Researcher: The target is a hemerythrin domain-containing protein from Aquisalimonas lutea: MNTTTLDRLRRDHRNLERLLSLLEEQLDVLERGMTPDFTGMASVVDCLTNDPARYHHPLEDLLLARLERRHPPSAEAIGHRRYQQERLAARGRVLLDRLRDVSAGQLVSRAQLLELGAAYCRAYRTHLRYEEAAVFPQLSAHLTPGDWLEQVTRFHWRRDTPTPAPPEQPPVVPSRFPTDRHAAAAADDGHCPLCAAS

The starting binder is a nanobody, numbered sequentially along its chain: QVQLVESGGGLVQAGGSLRLSCAASGFTGSIVTMHWYRQAPGKEREWVAAIWASSGNTHYADSVKGRFTISRDNAKNTVYLQMNSLKPEDTAVYYCNVFVNEDDDDLAEYWGQGTQVTVSA

Predicted starting complex, target first:
Amino acid sequence: MNTTTLDRLRRDHRNLERLLSLLEEQLDVLERGMTPDFTGMASVVDCLTNDPARYHHPLEDLLLARLERRHPPSAEAIGHRRYQQERLAARGRVLLDRLRDVSAGQLVSRAQLLELGAAYCRAYRTHLRYEEAAVFPQLSAHLTPGDWLEQVTRFHWRRDTPTPAPPEQPPVVPSRFPTDRHAAAAADDGHCPLCAAS
Amino acid sequence: QVQLVESGGGLVQAGGSLRLSCAASGFTGSIVTMHWYRQAPGKEREWVAAIWASSGNTHYADSVKGRFTISRDNAKNTVYLQMNSLKPEDTAVYYCNVFVNEDDDDLAEYWGQGTQVTVSA
């Protein structure tokens, strides 16, 4: 078993959970009747919804394709994972659109934002737990050391194309959103800094 | 309110057997997958076995393969872990974990409170 690769995937999940916590803090602000940082919330949701597809999912997808070849019954877990990802992407787009509407000065129901945000965070956290509970153990059980090396090598080859450099290390989870300098640095390359590969 | 209640733990001598049960109640949807985890003192919780409710497919950690058998009774929403040829290193709190499709839209995860298994040398 290649514990380094699974540790990387789990670290990616912890970084996503830090982003979820930032979003949840702002939802708490909104729930208390105060005005949260809607632009910051939109940036976090954009990162949560779009950047894993670039930096996290491609490695998982390569590993899961090999898993299905090694152990065809794993297709069941992989199918449930795919369904969850599709639903999260759809929820993320709806939530992101509403947050951008508010940031642009449009009237959006406070109750709708709270419901959409809470449901998104809950579904996201459950999805990460599902991968760790139902998917990762099957990778450990059925992939050979050669499989791990091959797929990690393929992932790095695909990722090292001459496009934007990986984002810097994810920010420390603050009591509030990071400073504007942190957000500006993350925005320079158009990628979520918390989803950067190791 | 969803509840998972583990039972069947206890003290047993090395080489002995125990059967754990986890009864699930209060669900509003269908169970997708059921798991057993264990946590020994001072160690991280580790996955032990899984069974998929629909297919009945099972999966096991290498450390228990051939000795433990996971099974289910879908009518009772109950998962079992038959533990044979127990070793002192199997000593842990054993946890039930399930994923449920609630109201056909959202997946939810639930944990039991755990049951102690102690295997004496």
């Amino acid at each position: 078993m290649n514990t380094t690769t699974l540790d990387r995937l789990r670290r990616d999940h912890r970084n996503l959970e830090r982003l979820l916590s930032l979003l949840e803090e702002q939802l708490d602000v909104l729930e208390r009747g105060m005005t949260p940082d809607f632009t910051g919330m939109a940036s976090v949701v954009d990162c949560l919804t779009n950047d894993p597809a670039r930096y996290h999912h491609p490695l998982e997808d390569l590993l899961l394709a090999r898993l299905e070849r090694r152990h065809p019954p794993s297709a069941e877990a992989i199918g449930h994972r795919r369904y969850q990802q599709e639903r999260l992407a759809a929820r993320g787009r709806v939530l992101l659109d509403r947050l951008r509407d508010v940031s642009a000065g449009q009237l959006v129901s406070r109750a709708q934002l709270l419901e959409l945000g809470a449901a998104y965070c809950r579904a996201y956290r459950t999805h990460l737990r599902y991968e760790e509970a139902a998917v990762f153990p099957q990778l450990s059980a059925h992939l050979t050391p050669g499989d791990w090396l091959e797929q990690v090598t393929r992932f790095h080859w695909r990722r090292d194309t001459p496009t934007p450099a990986p984002p810097e290390q994810p920010p420390v989870v603050p009591s509030r959103f990071p400073t504007d300098r942190h957000a500006a640095a993350a925005a320079d390359d158009g990628h979520c800094p918390l989803c950067a590969a190791s | 309110q969803v509840q998972l209640v583990e039972s069947g733990g206890g003290l047993v001598q090395a080489g002995g057997s125990l059967r754990l049960s986890c009864a699930a109640s209060g669900f509003t949807g269908s169970i997708v997958t059921m798991h057993w985890y264990r946590q020994a003192p001072g160690k991280e919780r580790e996955w032990v076995a899984a069974i998929w409710a629909s297919s009945g497919n099972t999966h096991y950690a290498d450390s228990v393969k051939g000795r433990f058998t996971i099974s289910r009774d879908n009518a009772k929403n109950t998962v079992y872990l038959q533990m044979n040829s127990l070793k002192p290193e199997d000593t842990a709190v054993y946890y039930c974990n399930v994923f449920v499709n609630e109201d056909d839209d959202d997946l939810a995860e639930y944990w039991g409170q755990g049951t102690q298994v102690t295997v004496s040398a």

Where do they meet?

Modeller: On a largely helical face of the target. The binder's CDR2 lies near target Glu76, Ala77 and Gln138, its framework against Ala133 and Pro137, and its CDR3 across Tyr130 and several arginines. All structures and binding outcomes here are computer predictions, not measurements.

Researcher: With that design as the reference, what does Phe99Pro + Ala108Ile do?

Modeller: It is predicted to bind far worse, with no reliable placement. The binder's Phe99 rested against target Thr126, Arg129, Tyr130 and Ala133, while Ala108 only grazed Thr126. Proline removes that ring and constrains CDR3, a plausible cause, though isoleucine may contribute.

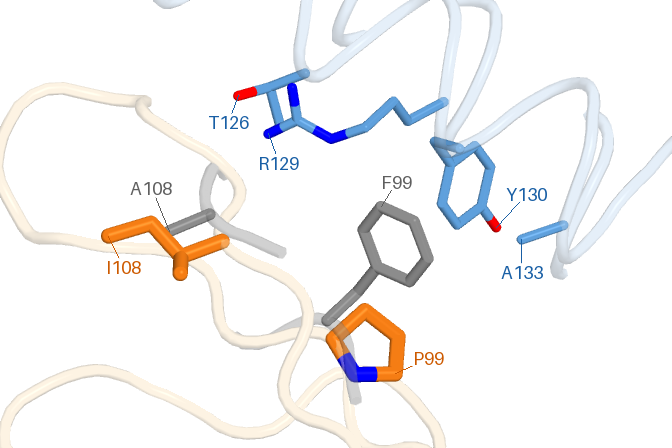
Phe99Pro + Ala108Ile near target Thr126, Arg129, Tyr130 and Ala133, with old side chains gray, new ones orange and target residues blue. Throughout, dashed lines are the polar contacts of just the one model drawn; the text follows the consensus of the predictions, so the two can differ.

Researcher: And Trp52Phe + Ser54Lys + Asn101Phe + Ala108Tyr?

Modeller: Predicted affinity increases, making this the reference. In CDR2, Phe52 keeps target Ala77 and Ala134, gives up Glu76, His80 and Tyr130, and reaches Gln138. Lys54, like serine, hardly meets Glu76. In CDR3, Phe101 settles against target His80 and Tyr83, and Tyr108 against Arg122, which also gains a hydrogen bond from the backbone of binder Leu107. Filling those loosely occupied spots may help, but no mutation is isolated.

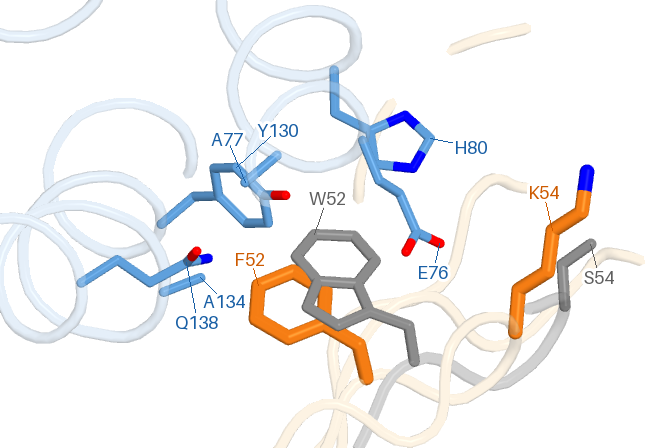
Trp52Phe + Ser54Lys near target Glu76, Ala77, His80, Tyr130, Ala134 and Gln138.

Researcher: What about Phe52Gln + Ser55Asp + Asp106Arg + Tyr108Val?

Modeller: The modelled interface deteriorates sharply, leaving no trustworthy arrangement. Binder Ser55 hydrogen-bonded to target Glu76, and Asp106 formed salt bridges with Arg87, Arg91 and Arg122. Both replacements could bring like charges together, and the other mutations remove aromatic contacts.

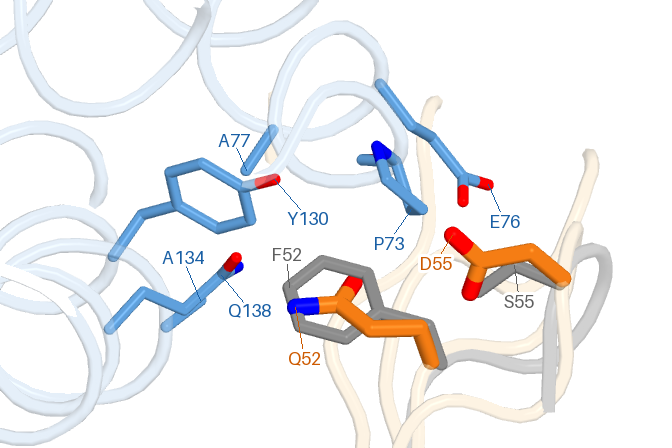
Phe52Gln + Ser55Asp laid onto the earlier pose, near target Glu76, Ala77, Ala134 and Gln138.

Researcher: How does Lys54Ser + Asn57Ser + Phe101Asp + Tyr108Ala fare?

Modeller: It is predicted to bind worse. Binder position 54 remains marginal, Ser57 drops asparagine's hydrogen bond to target Gln138, and Asp101 finds no lasting partner. Ala108 leaves target Arg122, whose bonds to binder Asp106 and Leu107 also vanish, suggesting that tyrosine helps seat CDR3.

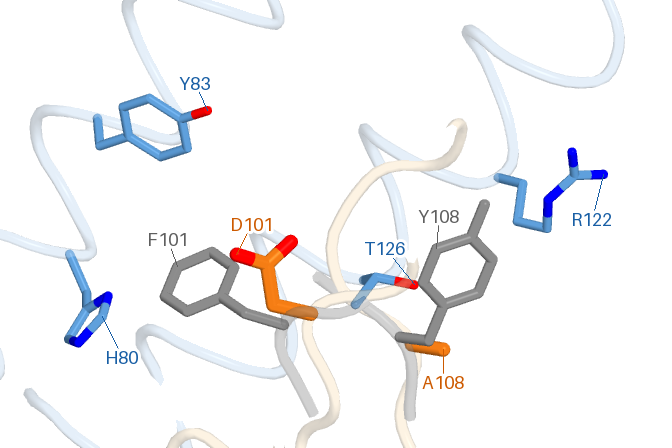
Phe101Asp + Tyr108Ala near target His80, Tyr83, Arg122 and Thr126.

Researcher: And Phe52Arg + Tyr108Gly?

Modeller: Predicted affinity decreases steeply, and the binder's position becomes uncertain. Arginine puts charge where a ring covered target Ala77 and Ala134, while glycine removes the side chain beside Arg122 and may loosen CDR3. Either could be responsible.

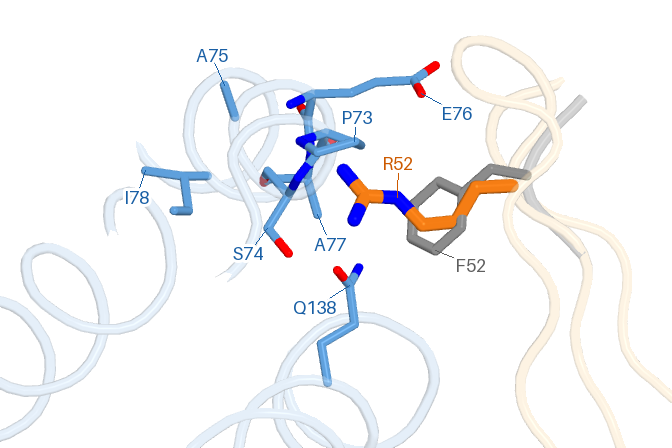
Phe52Arg laid onto the earlier pose, near target Glu76, Ala77 and Gln138.

Researcher: What happens with Asp106Ala alone?

Modeller: The design is predicted to bind far worse. The salt bridges to target Arg87, Arg91 and Arg122 give way to faint contact, and a new hydrogen bond from binder Asp105 to target Tyr83 doesn't compensate. This arginine cluster appears to need a negative partner.

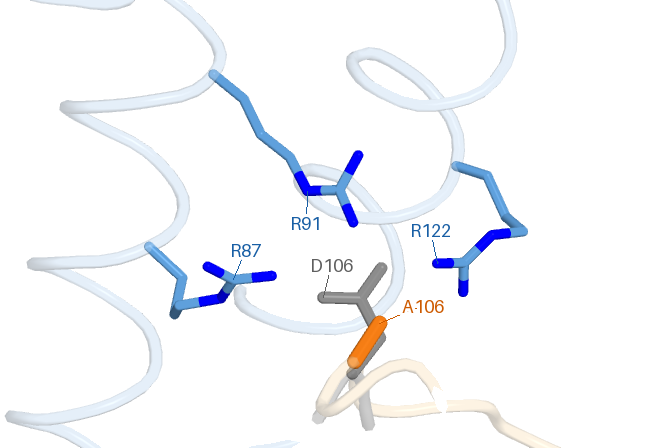
Asp106Ala near target Arg87, Arg91 and Arg122.

Researcher: And Asn57Asp, in CDR2?

Modeller: The modelled interface improves, and this becomes the reference. Asparagine hydrogen-bonded to target Gln138; aspartate bonds to His71 instead and nestles against it and Pro73. Binder Lys54 also closes onto target Glu76. A carboxylate is a good acceptor for histidine, which may favor this seating.

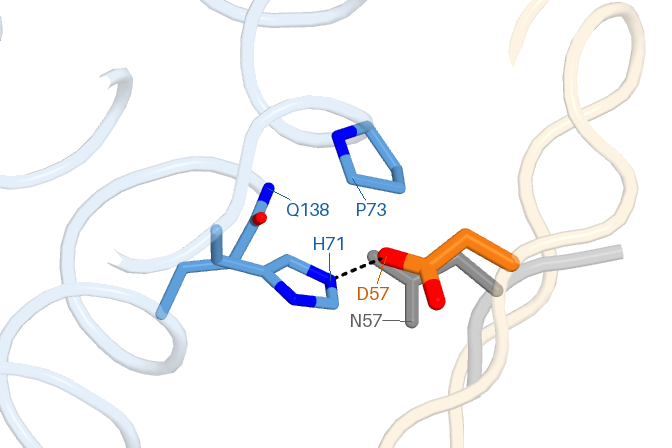
Asn57Asp near target His71, Pro73 and Gln138.

Researcher: What does the next round, Phe101Trp, give?

Modeller: Predicted affinity is essentially unchanged, so the reference stays. Phenylalanine by now touches target His80, Tyr83 and Gln84, and tryptophan keeps only the latter pair. Binder His35 also loses target Ala134. Extra ring area seems to buy nothing.

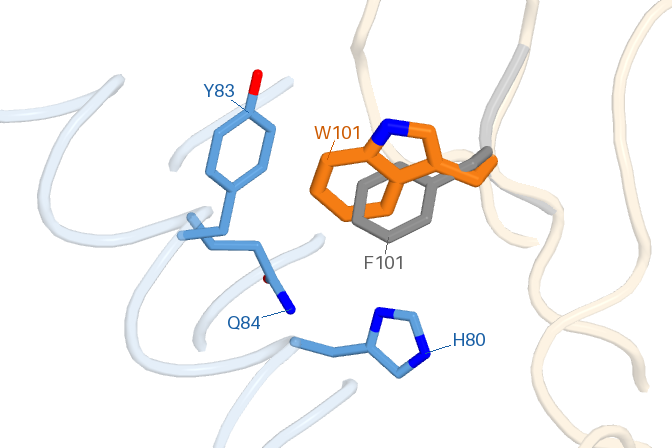
Phe101Trp near target His80, Tyr83 and Gln84.

Researcher: How about Ser55Ala + Phe99Met?

Modeller: That is predicted to bind far worse. Alanine lacks serine's hydroxyl, and the binder's hold on target Glu76 weakens at positions 52, 54 and 55. Methionine retains target Arg129 and Tyr130 but misses Thr126 and Ala133, and binder Tyr37 loses its hydrogen bond to Arg129. Binder Trp47 gains Ala133, yet both loops seem less well anchored, and the blame can't be divided.

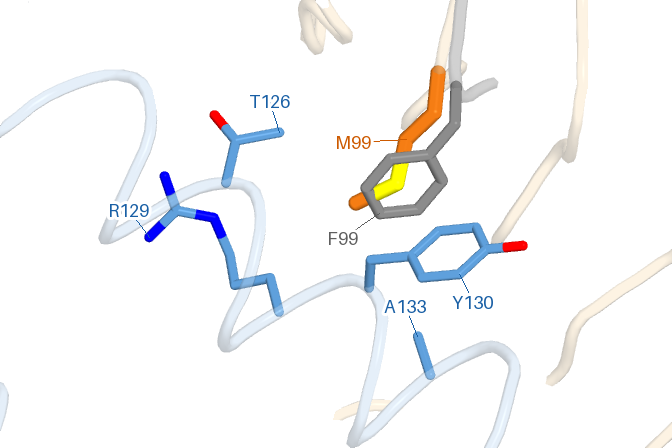
Phe99Met near target Thr126, Arg129, Tyr130 and Ala133.

Researcher: And Glu109Arg?

Modeller: The modelled interface deteriorates severely, with no dependable docking. This CDR3 glutamate lay along target Arg129 in a salt bridge. Reversing its charge probably turns attraction into repulsion.

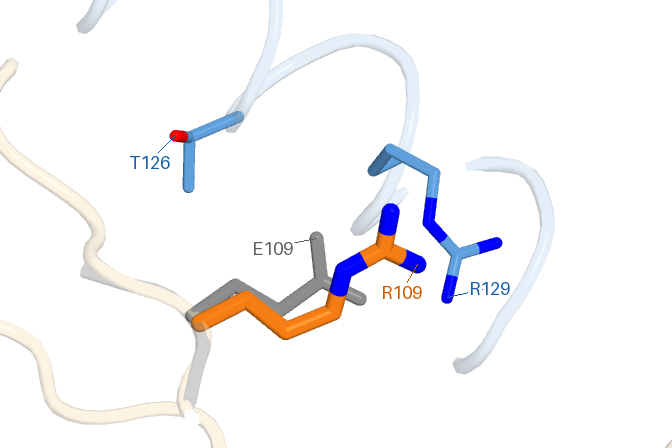
Glu109Arg laid onto the earlier pose, near target Thr126 and Arg129.

Researcher: What about Ser55Tyr + Asp106Tyr + Leu107Asn + Tyr108Glu?

Modeller: Predicted affinity falls a long way, and no convincing complex emerges. Losing the binder's Asp106 could suffice, given the alanine result. But tyrosine may also crowd target Glu76, asparagine replaces a leucine lying against Gln84, Thr126 and Tyr130, and the ring beside Arg122 goes.

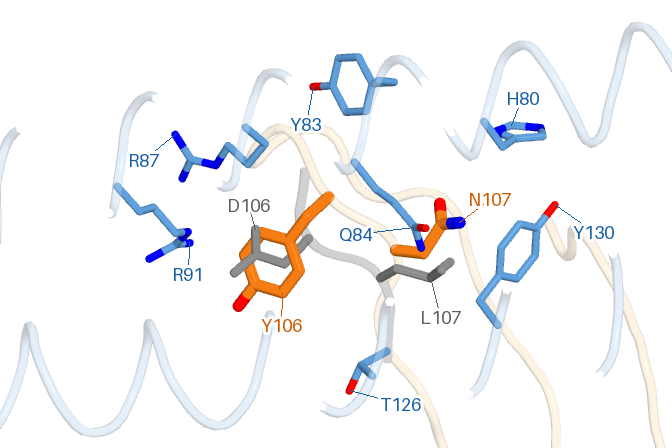
Asp106Tyr + Leu107Asn near target Gln84, Arg87, Arg91, Thr126 and Tyr130.

Researcher: And His59Tyr + Phe99Ile + Asp105Phe + Glu109Ala?

Modeller: This variant is predicted to bind much worse and cannot be placed reliably. Binder His59 leaned on target Gln138, and Asp105 met Tyr83 and Arg87. Removing both Phe99's ring and Glu109's charge may undermine the grip around target Arg129, though the effects are inseparable.

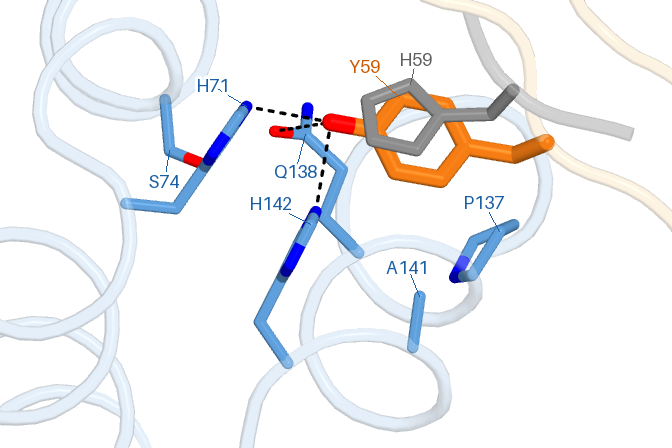
His59Tyr near target Pro137, Gln138 and His142.

Researcher: What comes of Thr33Val + Phe101Leu?

Modeller: Predicted affinity increases, and this is the new reference. Oddly, both positions touch less: Val33 in CDR1 eases off target Tyr130, and Leu101 only skims His80 and Gln84. Elsewhere, binder His35 trades its contact with target Ala134 for a hydrogen bond to Ala133's backbone. Binder Asp105 bonds to Tyr83 and lies against Arg87, while Leu107 loses Thr126. Neighbors may be settling better, but the contacts don't clearly explain the gain.

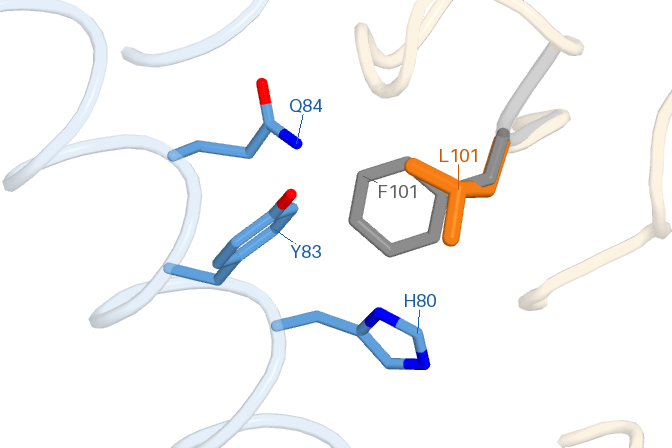
Phe101Leu near target His80, Tyr83 and Gln84.

Researcher: And Asp104Glu, which keeps the charge?

Modeller: It is predicted to bind worse. The backbone hydrogen bonds from binder positions 104 and 105 to target Arg87 disappear, as does Leu107's to Gln84, although Leu107 regains Thr126. The shorter aspartate may support the loop shape those bonds require.

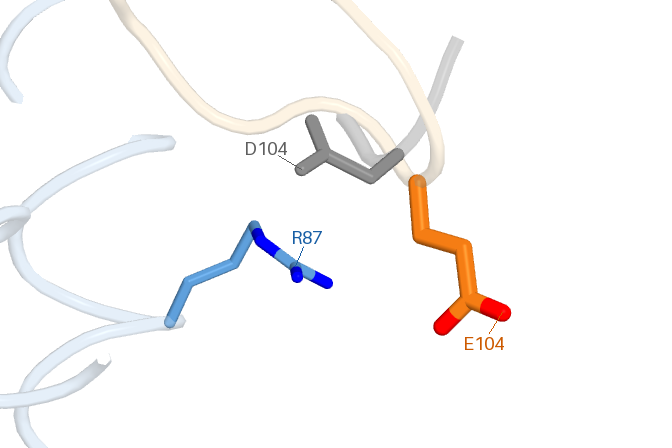
Asp104Glu near target Arg87.

Researcher: What about Val32Trp + Ser55Asp + Asp104Phe + Asp106Asn?

Modeller: The modelled interface deteriorates greatly, with no credible binding position. Tryptophan may crowd target His80, which binder Val32 touched, and Asp55 could repel Glu76. CDR3 also loses acidic residues near the arginine cluster, including Asp106.

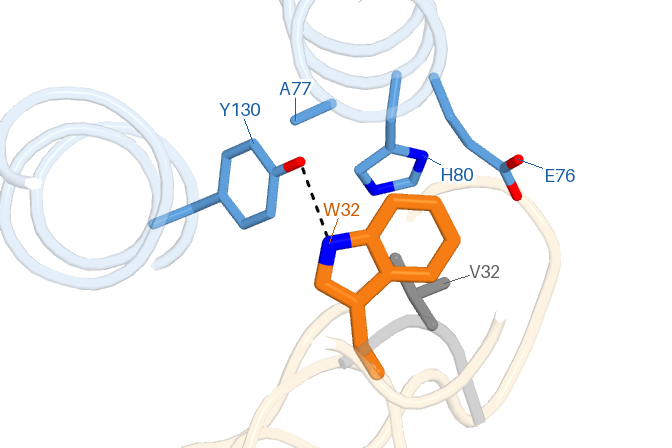
Val32Trp near target Glu76, Ala77, His80 and Tyr130.

Researcher: Which design is best overall?

Modeller: The one carrying Thr33Val + Trp52Phe + Ser54Lys + Asn57Asp + Asn101Leu + Ala108Tyr. It is predicted to bind far better than the start, with a confidently modelled interface: QVQLVESGGGLVQAGGSLRLSCAASGFTGSIVVMHWYRQAPGKEREWVAAIFAKSGDTHYADSVKGRFTISRDNAKNTVYLQMNSLKPEDTAVYYCNVFVLEDDDDLYEYWGQGTQVTVSA

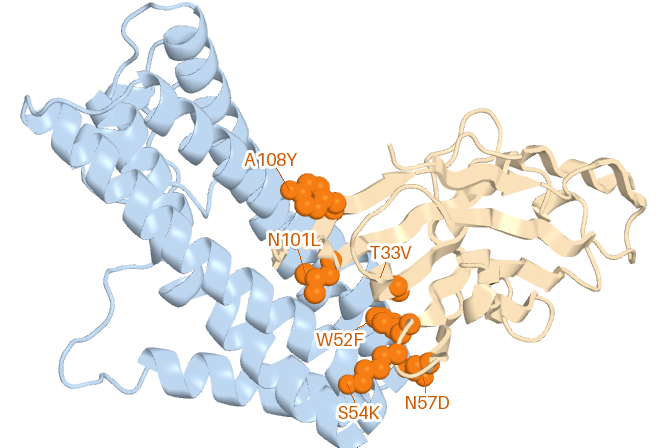
The final complex, with the target pale blue, the binder pale orange and side chains differing from the start as orange spheres.

Researcher: So what does this target want from a binder?

Modeller: The predictions favor an acidic CDR3: Asp106 facing target Arg87, Arg91 and Arg122, Glu109 facing Arg129, and aspartate over glutamate at 104. In CDR2, they favor Asp57 beside target His71.

Less certainly, since these positions changed only in combinations, they favor Ser55's small hydroxyl beside target Glu76, and aromatic rings at binder 52, 99 and 108, against Ala77 and Ala134, Tyr130, and Arg122 respectively. Position 101 accommodates several hydrophobic side chains, with no gain from extra bulk.

Avoid removing or reversing the charges that meet the arginines, and be wary of stripping those rings or placing an acid against target Glu76.